The target is an XRE family transcriptional regulator from Kocuria.

Target sequence: MQYLRSVLPHGTISVMTTHKQLALSIRSRMALRDMTQAGLADAIGMGRSALSARMGGSREFTFSELQAIAAALGVSLRDLLPATEEEQR

Starting nanobody, numbered sequentially along the chain like the target: QVQLQESGGGLVQAGGSLRLSCAASGRIFSINAMGWYRQAPGKERELVATITNSGTKLYADSVRGRFTIARDNAKNTVYLQMNSLNPEDTAVYYCNALVSRGGSGRYKHYWGQGTQVTVSS

Here is the predicted structure of the unmutated complex.
């Protein structure tokens, strides 16, 4: 069983165990900015279908993509990534 | 198309507890997630906690371990149990529903009117 257990600016991300929480984190923060998924794709220079695939879980996010998403959403990468011990309860 | 009714706010002393509720009505079958955000005077609105239909939960670091989000799918109601409250938790708390508008990641957010939580020191 793999969880995202390291929430560091350069930490390892396991899509298998934390993707749903990461997607929820991204969407919840998009709500604060009234940002559409198309708007996020444009802001980070990613194709809309490419972002959709990552949000849906068929493709993994890279570290640099997550950095770009965090910047577009006005949060640190640490704030964007799920906390492992509290989120597993 | 979705209406949100918040309740449970109020005044409480530091160290106390409150439970917020948010009932959804209208086209509720399209709701993918519900959650709580808050806005303190002079600050931007911030995420507090969210929960999906499948039970995936997310908490802000500042409330983890103290707040618990839960959802009653039969009543389409989300709850926020707030324990160990401190004055920094003072804010208007807003319920939010994330509604799917089709495939392809098209979503719309619906907001409640807010409920005041005041924590006295």
């Amino acid at each position: 069983m793999q969880y995202l257990r390291s929430v560091l600016p350069h930490g390892t991300i396991s899509v298998m165990t934390t993707h749903k929480q990461l997607a929820l984190s991204i969407r919840s923060r998009m709500a604060l900015r009234d940002m559409t998924q198309a708007g996020l794709a444009d802001a980070i220079g990613m194709g809309r279908s490419a972002l959709s695939a990552r949000m849906g879980g068929s493709r993994e996010f890279t570290f640099s993509e997550l950095q770009a998403i965090a910047a577009a959403l006005g949060v640190s990468l640490r704030d964007l990534l799920p906390a492992t011990e509290e989120e597993q309860r | 198309q979705v209406q949100l009714q918040e309740s449970g706010g109020g005044l409480v002393q530091a160290g106390g507890s409150l439970r917020l509720s948010c009932a959804a009505s209208g086209r509720i079958f399209s709701i993918n997630a519900m959650g709580w955000y808050r806005q303190a005077p002079g600050k931007e609105r911030e995420l507090v906690a969210t929960i999906t239909n499948s039970g995936t939960k997310l908490y802000a670091d500042s409330v983890r371990g103290r707040f618990t989000i839960a959802r009653d799918n039969a009543k389409n109601t989300v709850y926020l149990q707030m324990n160990s409250l401190n004055p920094e938790d003072t804010a208007v708390y807003y319920c939010n529903a994330l509604v799917s508008r089709g495939g392809s990641g098209r979503y719309k957010h619906y907001w409640g009117q807010g409920t005041q939580v005041t924590v006295s020191s």

All structures and changes in binding described here come from computation, not from experiment.

The first trial, L58N, ranks far worse than the starting design. Leu58, in the binder's CDR2, lies against Leu24 and Ser25 of a target helix, and with asparagine there the complex cannot be modelled reliably. A polar amide is probably a poor substitute for a hydrocarbon side chain beside the target's leucine.

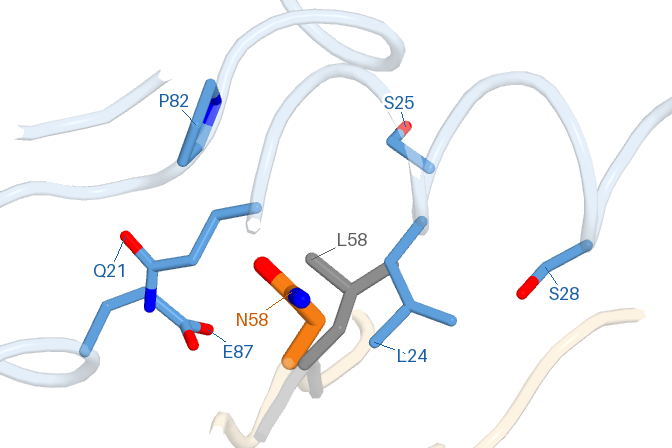
L58N laid onto the earlier pose near target Leu24 and Ser25, with the old side chain gray, the new one orange and target residues blue. In every panel, a dashed line is a polar contact in that particular model; a bond that most other predictions lack is treated as absent in the text.

L58P/L98I also ranks far worse. It replaces Leu58 again, along with CDR3's Leu98, which rests on target Arg27, and no dependable binding mode emerges. Proline shortens the side chain and constrains the backbone, but the two mutations cannot be judged separately.

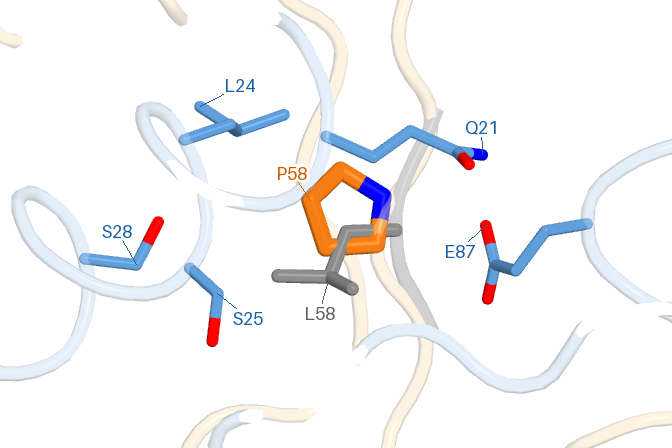
L58P laid onto the earlier pose, with target Gln21, Leu24, Ser25 and Ser28.

With T52L/H109Y, the modelled interface deteriorates sharply. Thr52 in CDR2 meets target Leu24, and His109 in CDR3 meets target Ala31. Both replacements are larger and might crowd the helix, though the pose is too uncertain to show this.

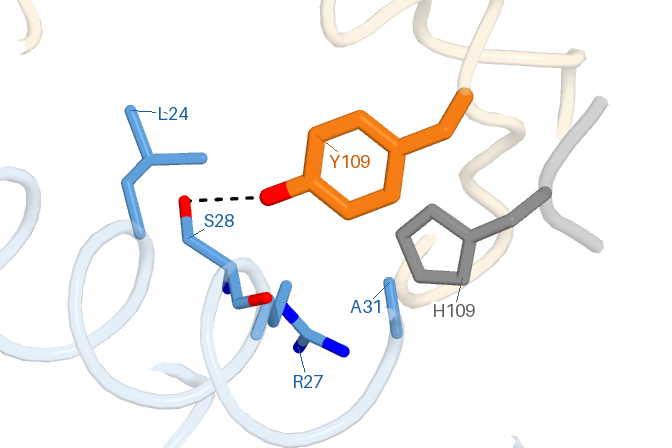
H109Y with target Arg27, Ser28 and Ala31.

S54G is predicted to improve binding and becomes the current lead. Neither serine nor glycine at this CDR2 position makes lasting contact with the target, so the contacts offer no explanation. Glycine may simply suit the loop's conformation.

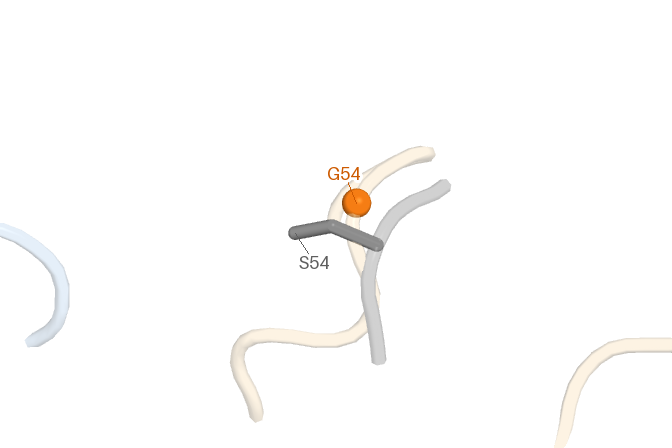
S54G, with no target residue close enough to draw.

T50V ranks far below the current lead. The binder's Thr50, in CDR2, touches target Leu24 and hydrogen-bonds to Ser28. Valine has nearly the same shape but no hydroxyl, so it cannot make that bond, and the model no longer places the binder with confidence.

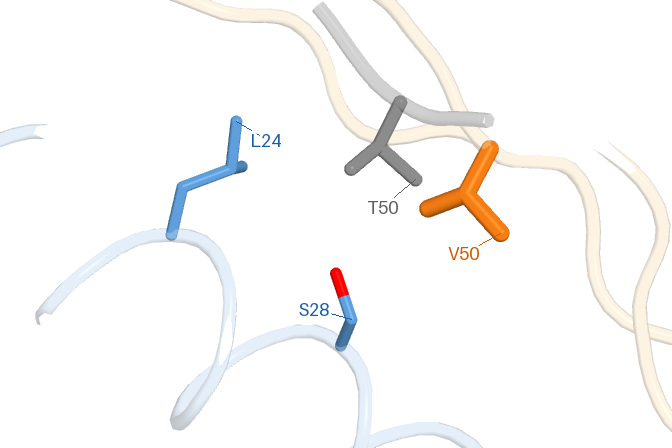
T50V beside target Leu24 and Ser28.

The modelled interface improves with A33D/N53D/K57R, and all three are carried forward. Ala33 in CDR1 only grazed target Leu24, whereas Asp33 sits against it and forms a salt bridge with target Arg27. Arg57 makes a backbone hydrogen bond to target Gln21, which Lys57 only brushed in the preceding lead, and position 53 stays out of contact. Meanwhile, the binder's Leu98 and Tyr107 lose their packing against Arg27. The charge pair is an attractive explanation, but this trial does not isolate it.

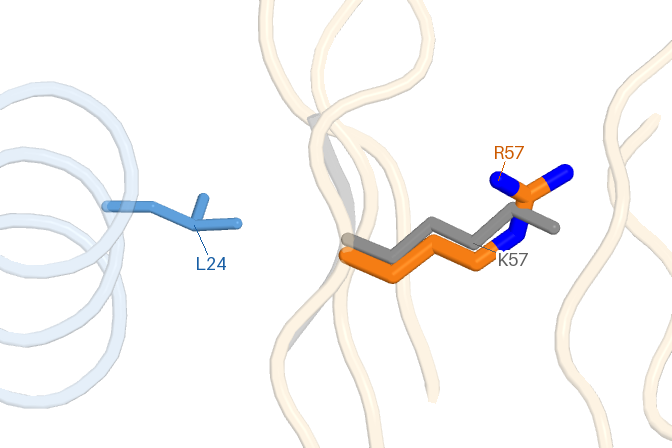
K57R near target Leu24.

T50L leaves the ranking essentially unchanged and is not kept. Leucine gives up the hydrogen bond to target Ser28 but lies against both Ser28 and Leu24, and the binder's Asp33 gains contact with Arg27. The bond is therefore dispensable in this background. Leucine's longer reach may compensate where valine could not, although valine was tried in an earlier lead.

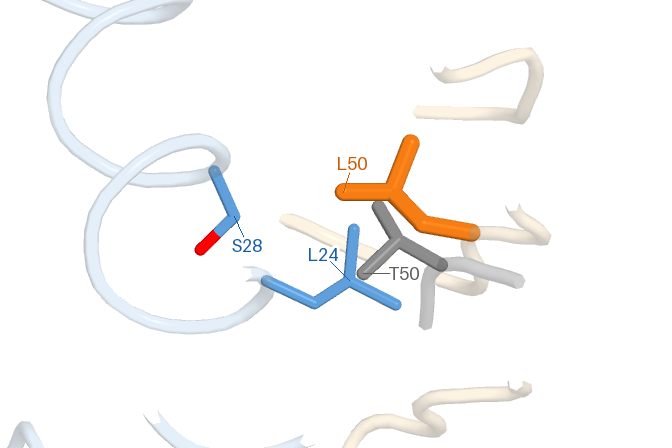
T50L between target Leu24 and Ser28.

D33E/L58F is predicted to impair binding. Glu33 preserves the salt bridge to target Arg27, and Phe58 adds target Leu81 to the contacts Leu58 makes with Leu24, Ser25 and Pro82. Neither residue loses a partner, so the cost may lie in accommodating a longer acid or a rigid ring.

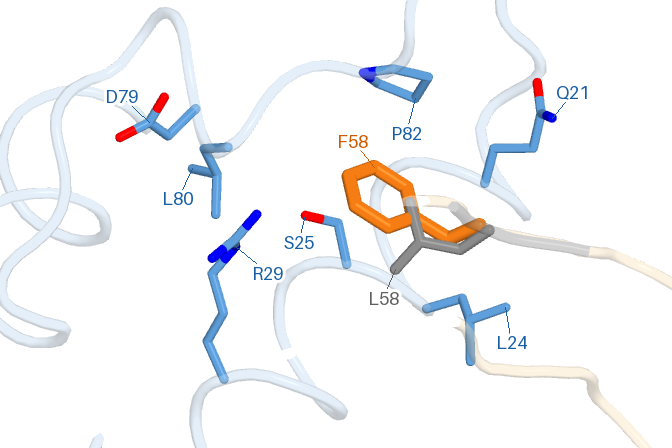
L58F among target Leu24, Ser25, Leu80 and Pro82.

For L98G, the prediction is about level with the current lead, which stays. By now the binder's Leu98 only skims target Arg27. Glycine loses that touch while the binder's Tyr107 returns to Arg27, suggesting that the leucine contributes little here.

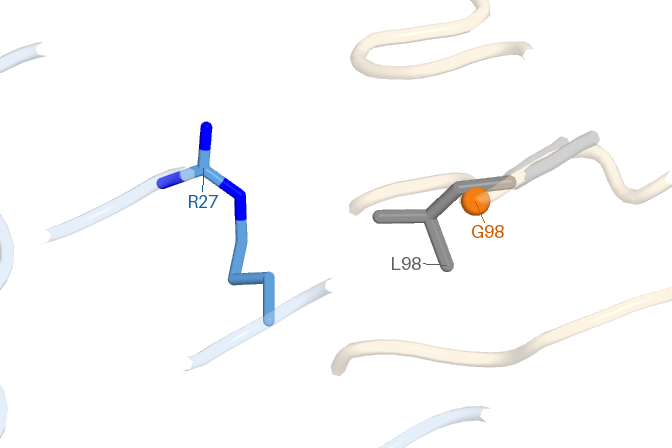
L98G near target Arg27.

T56I/K108R ranks better and becomes the current lead. Ile56 in CDR2 meets target Lys20 and Gln21 as threonine did, but offers a more hydrophobic surface to their aliphatic portions. Position 108 in CDR3 has no persistent target contact with either side chain. Elsewhere, the binder's Thr50 settles against Ser28, and its framework Asp61 is no longer close to the like-charged target Asp79. Any of these differences could contribute.

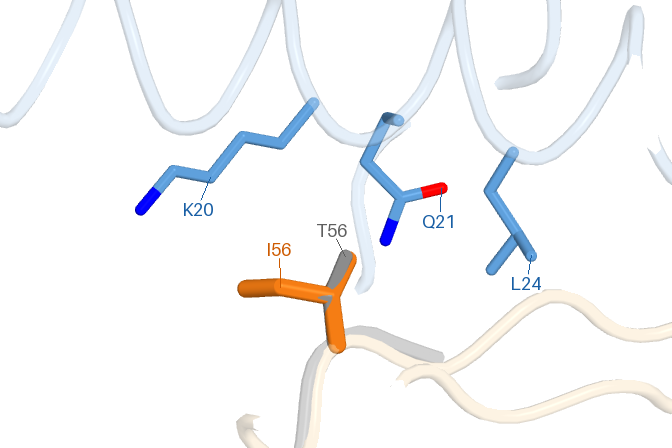
T56I against target Lys20, Gln21 and Leu24.

R108Q makes no appreciable difference to predicted binding and is set aside. Glutamine, like arginine, stays clear of the target, so the binder does not appear to need a positive charge here.

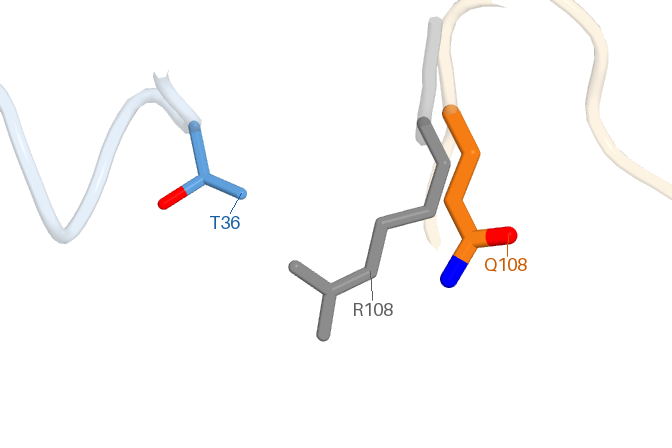
R108Q with target Thr36.

L58M ranks alongside the current lead without replacing it. Methionine covers the same target residues as leucine: Leu24, Ser25 and Pro82. A flexible hydrophobic side chain of similar size seems to fit this patch, which asparagine did not.

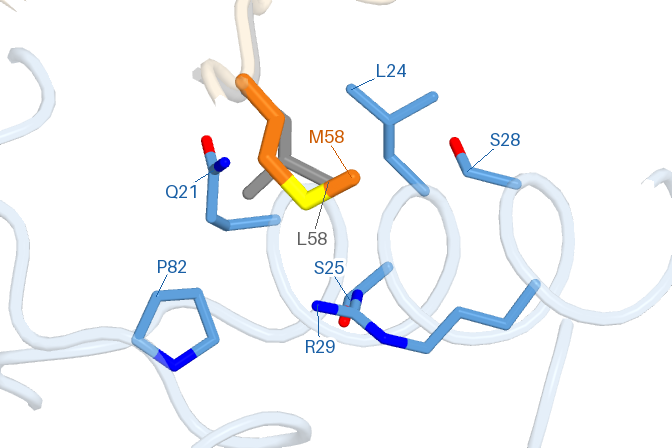
L58M among target Leu24, Ser25 and Pro82.

The modelled interface holds steady with R57K/R108K, and the lead keeps both arginines. Lys57 loses the backbone hydrogen bond to target Gln21, retaining only glancing contact with it and Leu24, while Lys108 remains out of contact. Since both reversions are tolerated, the earlier gains probably did not depend on these arginines.

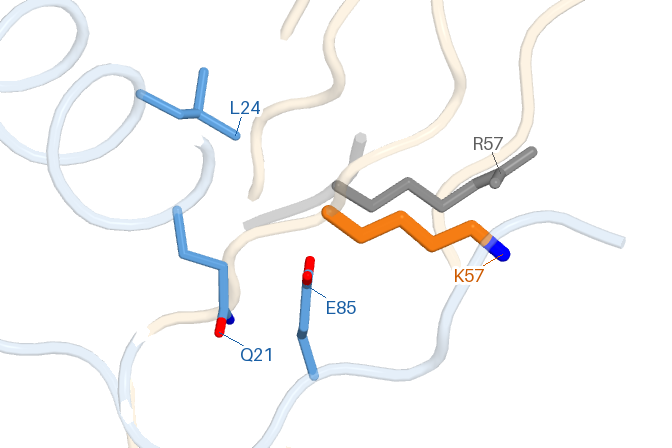
R57K near target Gln21, Leu24 and Glu85.

T50Q/I51V/T52L is predicted to impair binding severely. Gln50 lies against target Leu24 and Ser28 without threonine's hydrogen bond, Val51 loses isoleucine's faint contact with Leu24, and Leu52 reaches Lys20 as well as Leu24. Both trials containing T52L have fared very poorly, which casts suspicion on bulk there, although it was never tested alone.

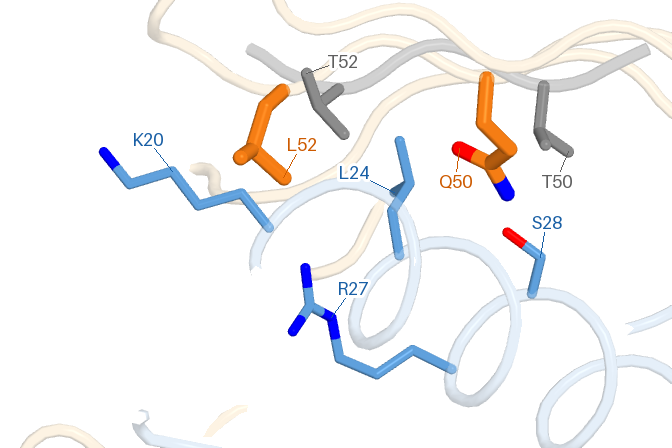
T50Q and T52L with target Lys20, Leu24, Arg27 and Ser28.

D33A/I56T/R57L ranks worse. Ala33 forfeits the salt bridge and packing with target Arg27, Thr56 still meets Lys20 and Gln21, and Leu57 lacks the backbone bond to Gln21. Because that bond was lost without penalty in R57K/R108K, the reversions at 33 and 56 are plausible causes, but leucine at 57 may carry its own cost.

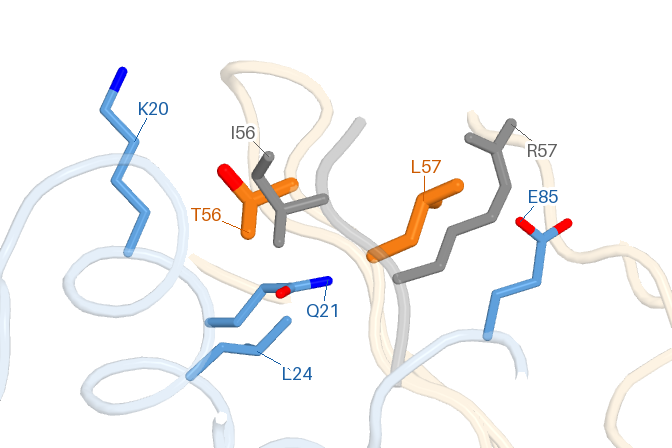
I56T and R57L near target Lys20, Gln21 and Leu24.

Under T52R/I56V/L58F, the modelled interface deteriorates. Arg52 trades threonine's contact with target Leu24 for one with Arg27, bringing positive charges together. Val56 and Phe58 keep their predecessors' partners, but the binder's framework Trp111 leaves target Ala31, and its Asp61 again approaches target Asp79. Repulsion is a reasonable inference, though Phe58 has also appeared in another poorer variant.

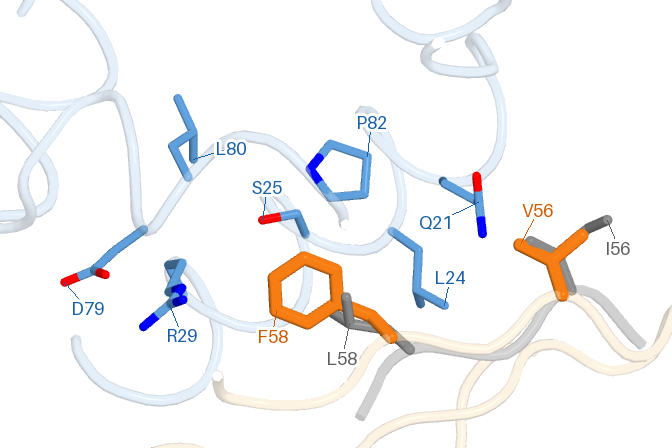
L58F and I56V with target Gln21, Leu24, Ser25 and Pro82.

T50R/R57F/Y59W also ranks worse than the current lead. Arg50 lies across target Leu24 and Ser28 without threonine's hydrogen bond, and Trp59 loses tyrosine's slight contact with target Glu85. Phe57 retains the bond to Gln21, as a main-chain interaction allows. A long, charged residue may suit position 50 less well than leucine does, but the new aromatics could share the cost.

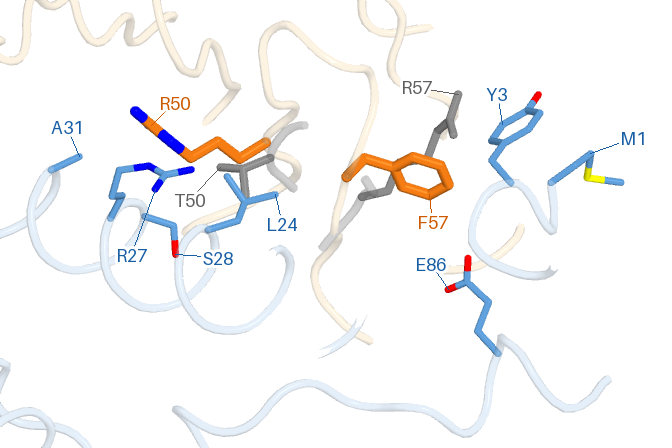
T50R and R57F with target Leu24, Arg27 and Ser28.

N32D/L58P brings a large predicted loss of binding. Asp32 in CDR1 remains at the fringe of target Arg27, as asparagine was, and forms no salt bridge. Pro58 keeps Leu24 but loses Ser25 and Pro82, while the binder's Thr50 shifts from Ser28 to Leu24 and loses its hydrogen bond. Proline plausibly disturbs this stretch of CDR2, consistent with the earlier variant that carried it.

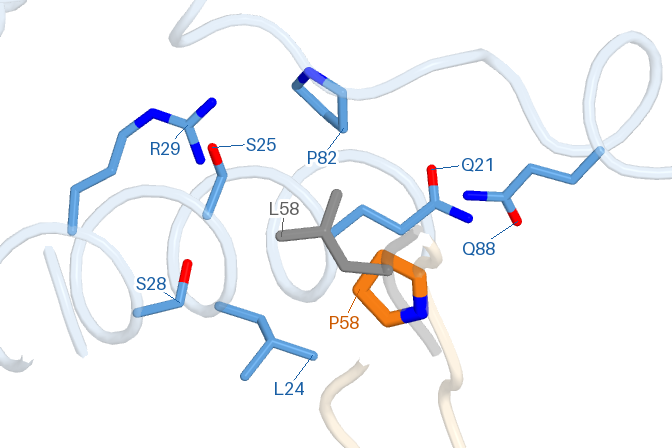
L58P with target Leu24, Ser25, Ser28 and Pro82.

The best design overall carries A33D/N53D/S54G/T56I/K57R/K108R. It ranks far better than the start, and its interface is predicted with confidence.

Final sequence: QVQLQESGGGLVQAGGSLRLSCAASGRIFSINDMGWYRQAPGKERELVATITDGGIRLYADSVRGRFTIARDNAKNTVYLQMNSLNPEDTAVYYCNALVSRGGSGRYRHYWGQGTQVTVSS

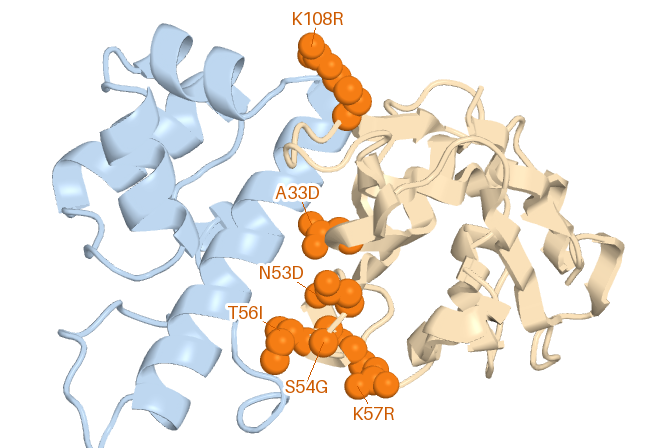
The final complex, with the target pale blue, the binder pale orange and the side chains that differ from the start as orange spheres.

The predictions favor a binder that covers the target helix from Lys20 to Leu32, with CDR2 gathered around Leu24. Binder position 58 does best with leucine or methionine against Leu24, Ser25 and Pro82. Position 50 takes threonine, which hydrogen-bonds to Ser28, or leucine, which makes nonpolar contact instead. The best design also has a compact threonine at 52, isoleucine at 56 over Lys20 and Gln21, and aspartate at 33 paired with Arg27, though none of these was tested alone. Glycine is favored at 54 despite making no contact, and positions 98 and 108 tolerate change.

Further along the helix, the binder's framework Tyr37 hydrogen-bonds to the Ser28 backbone, Leu47 lies against Ser28, Tyr37 and Arg45 meet Leu32, and His109 and Trp111 cover Ala31. Of these binder residues, only His109 was varied, and only in combination.

The predictions argue most directly against asparagine at 58 and valine at 50. On the weaker evidence of combined mutations, they also disfavor proline or phenylalanine at 58, glutamine or arginine at 50, and bulk at 52, including a positive charge facing the target's Arg27.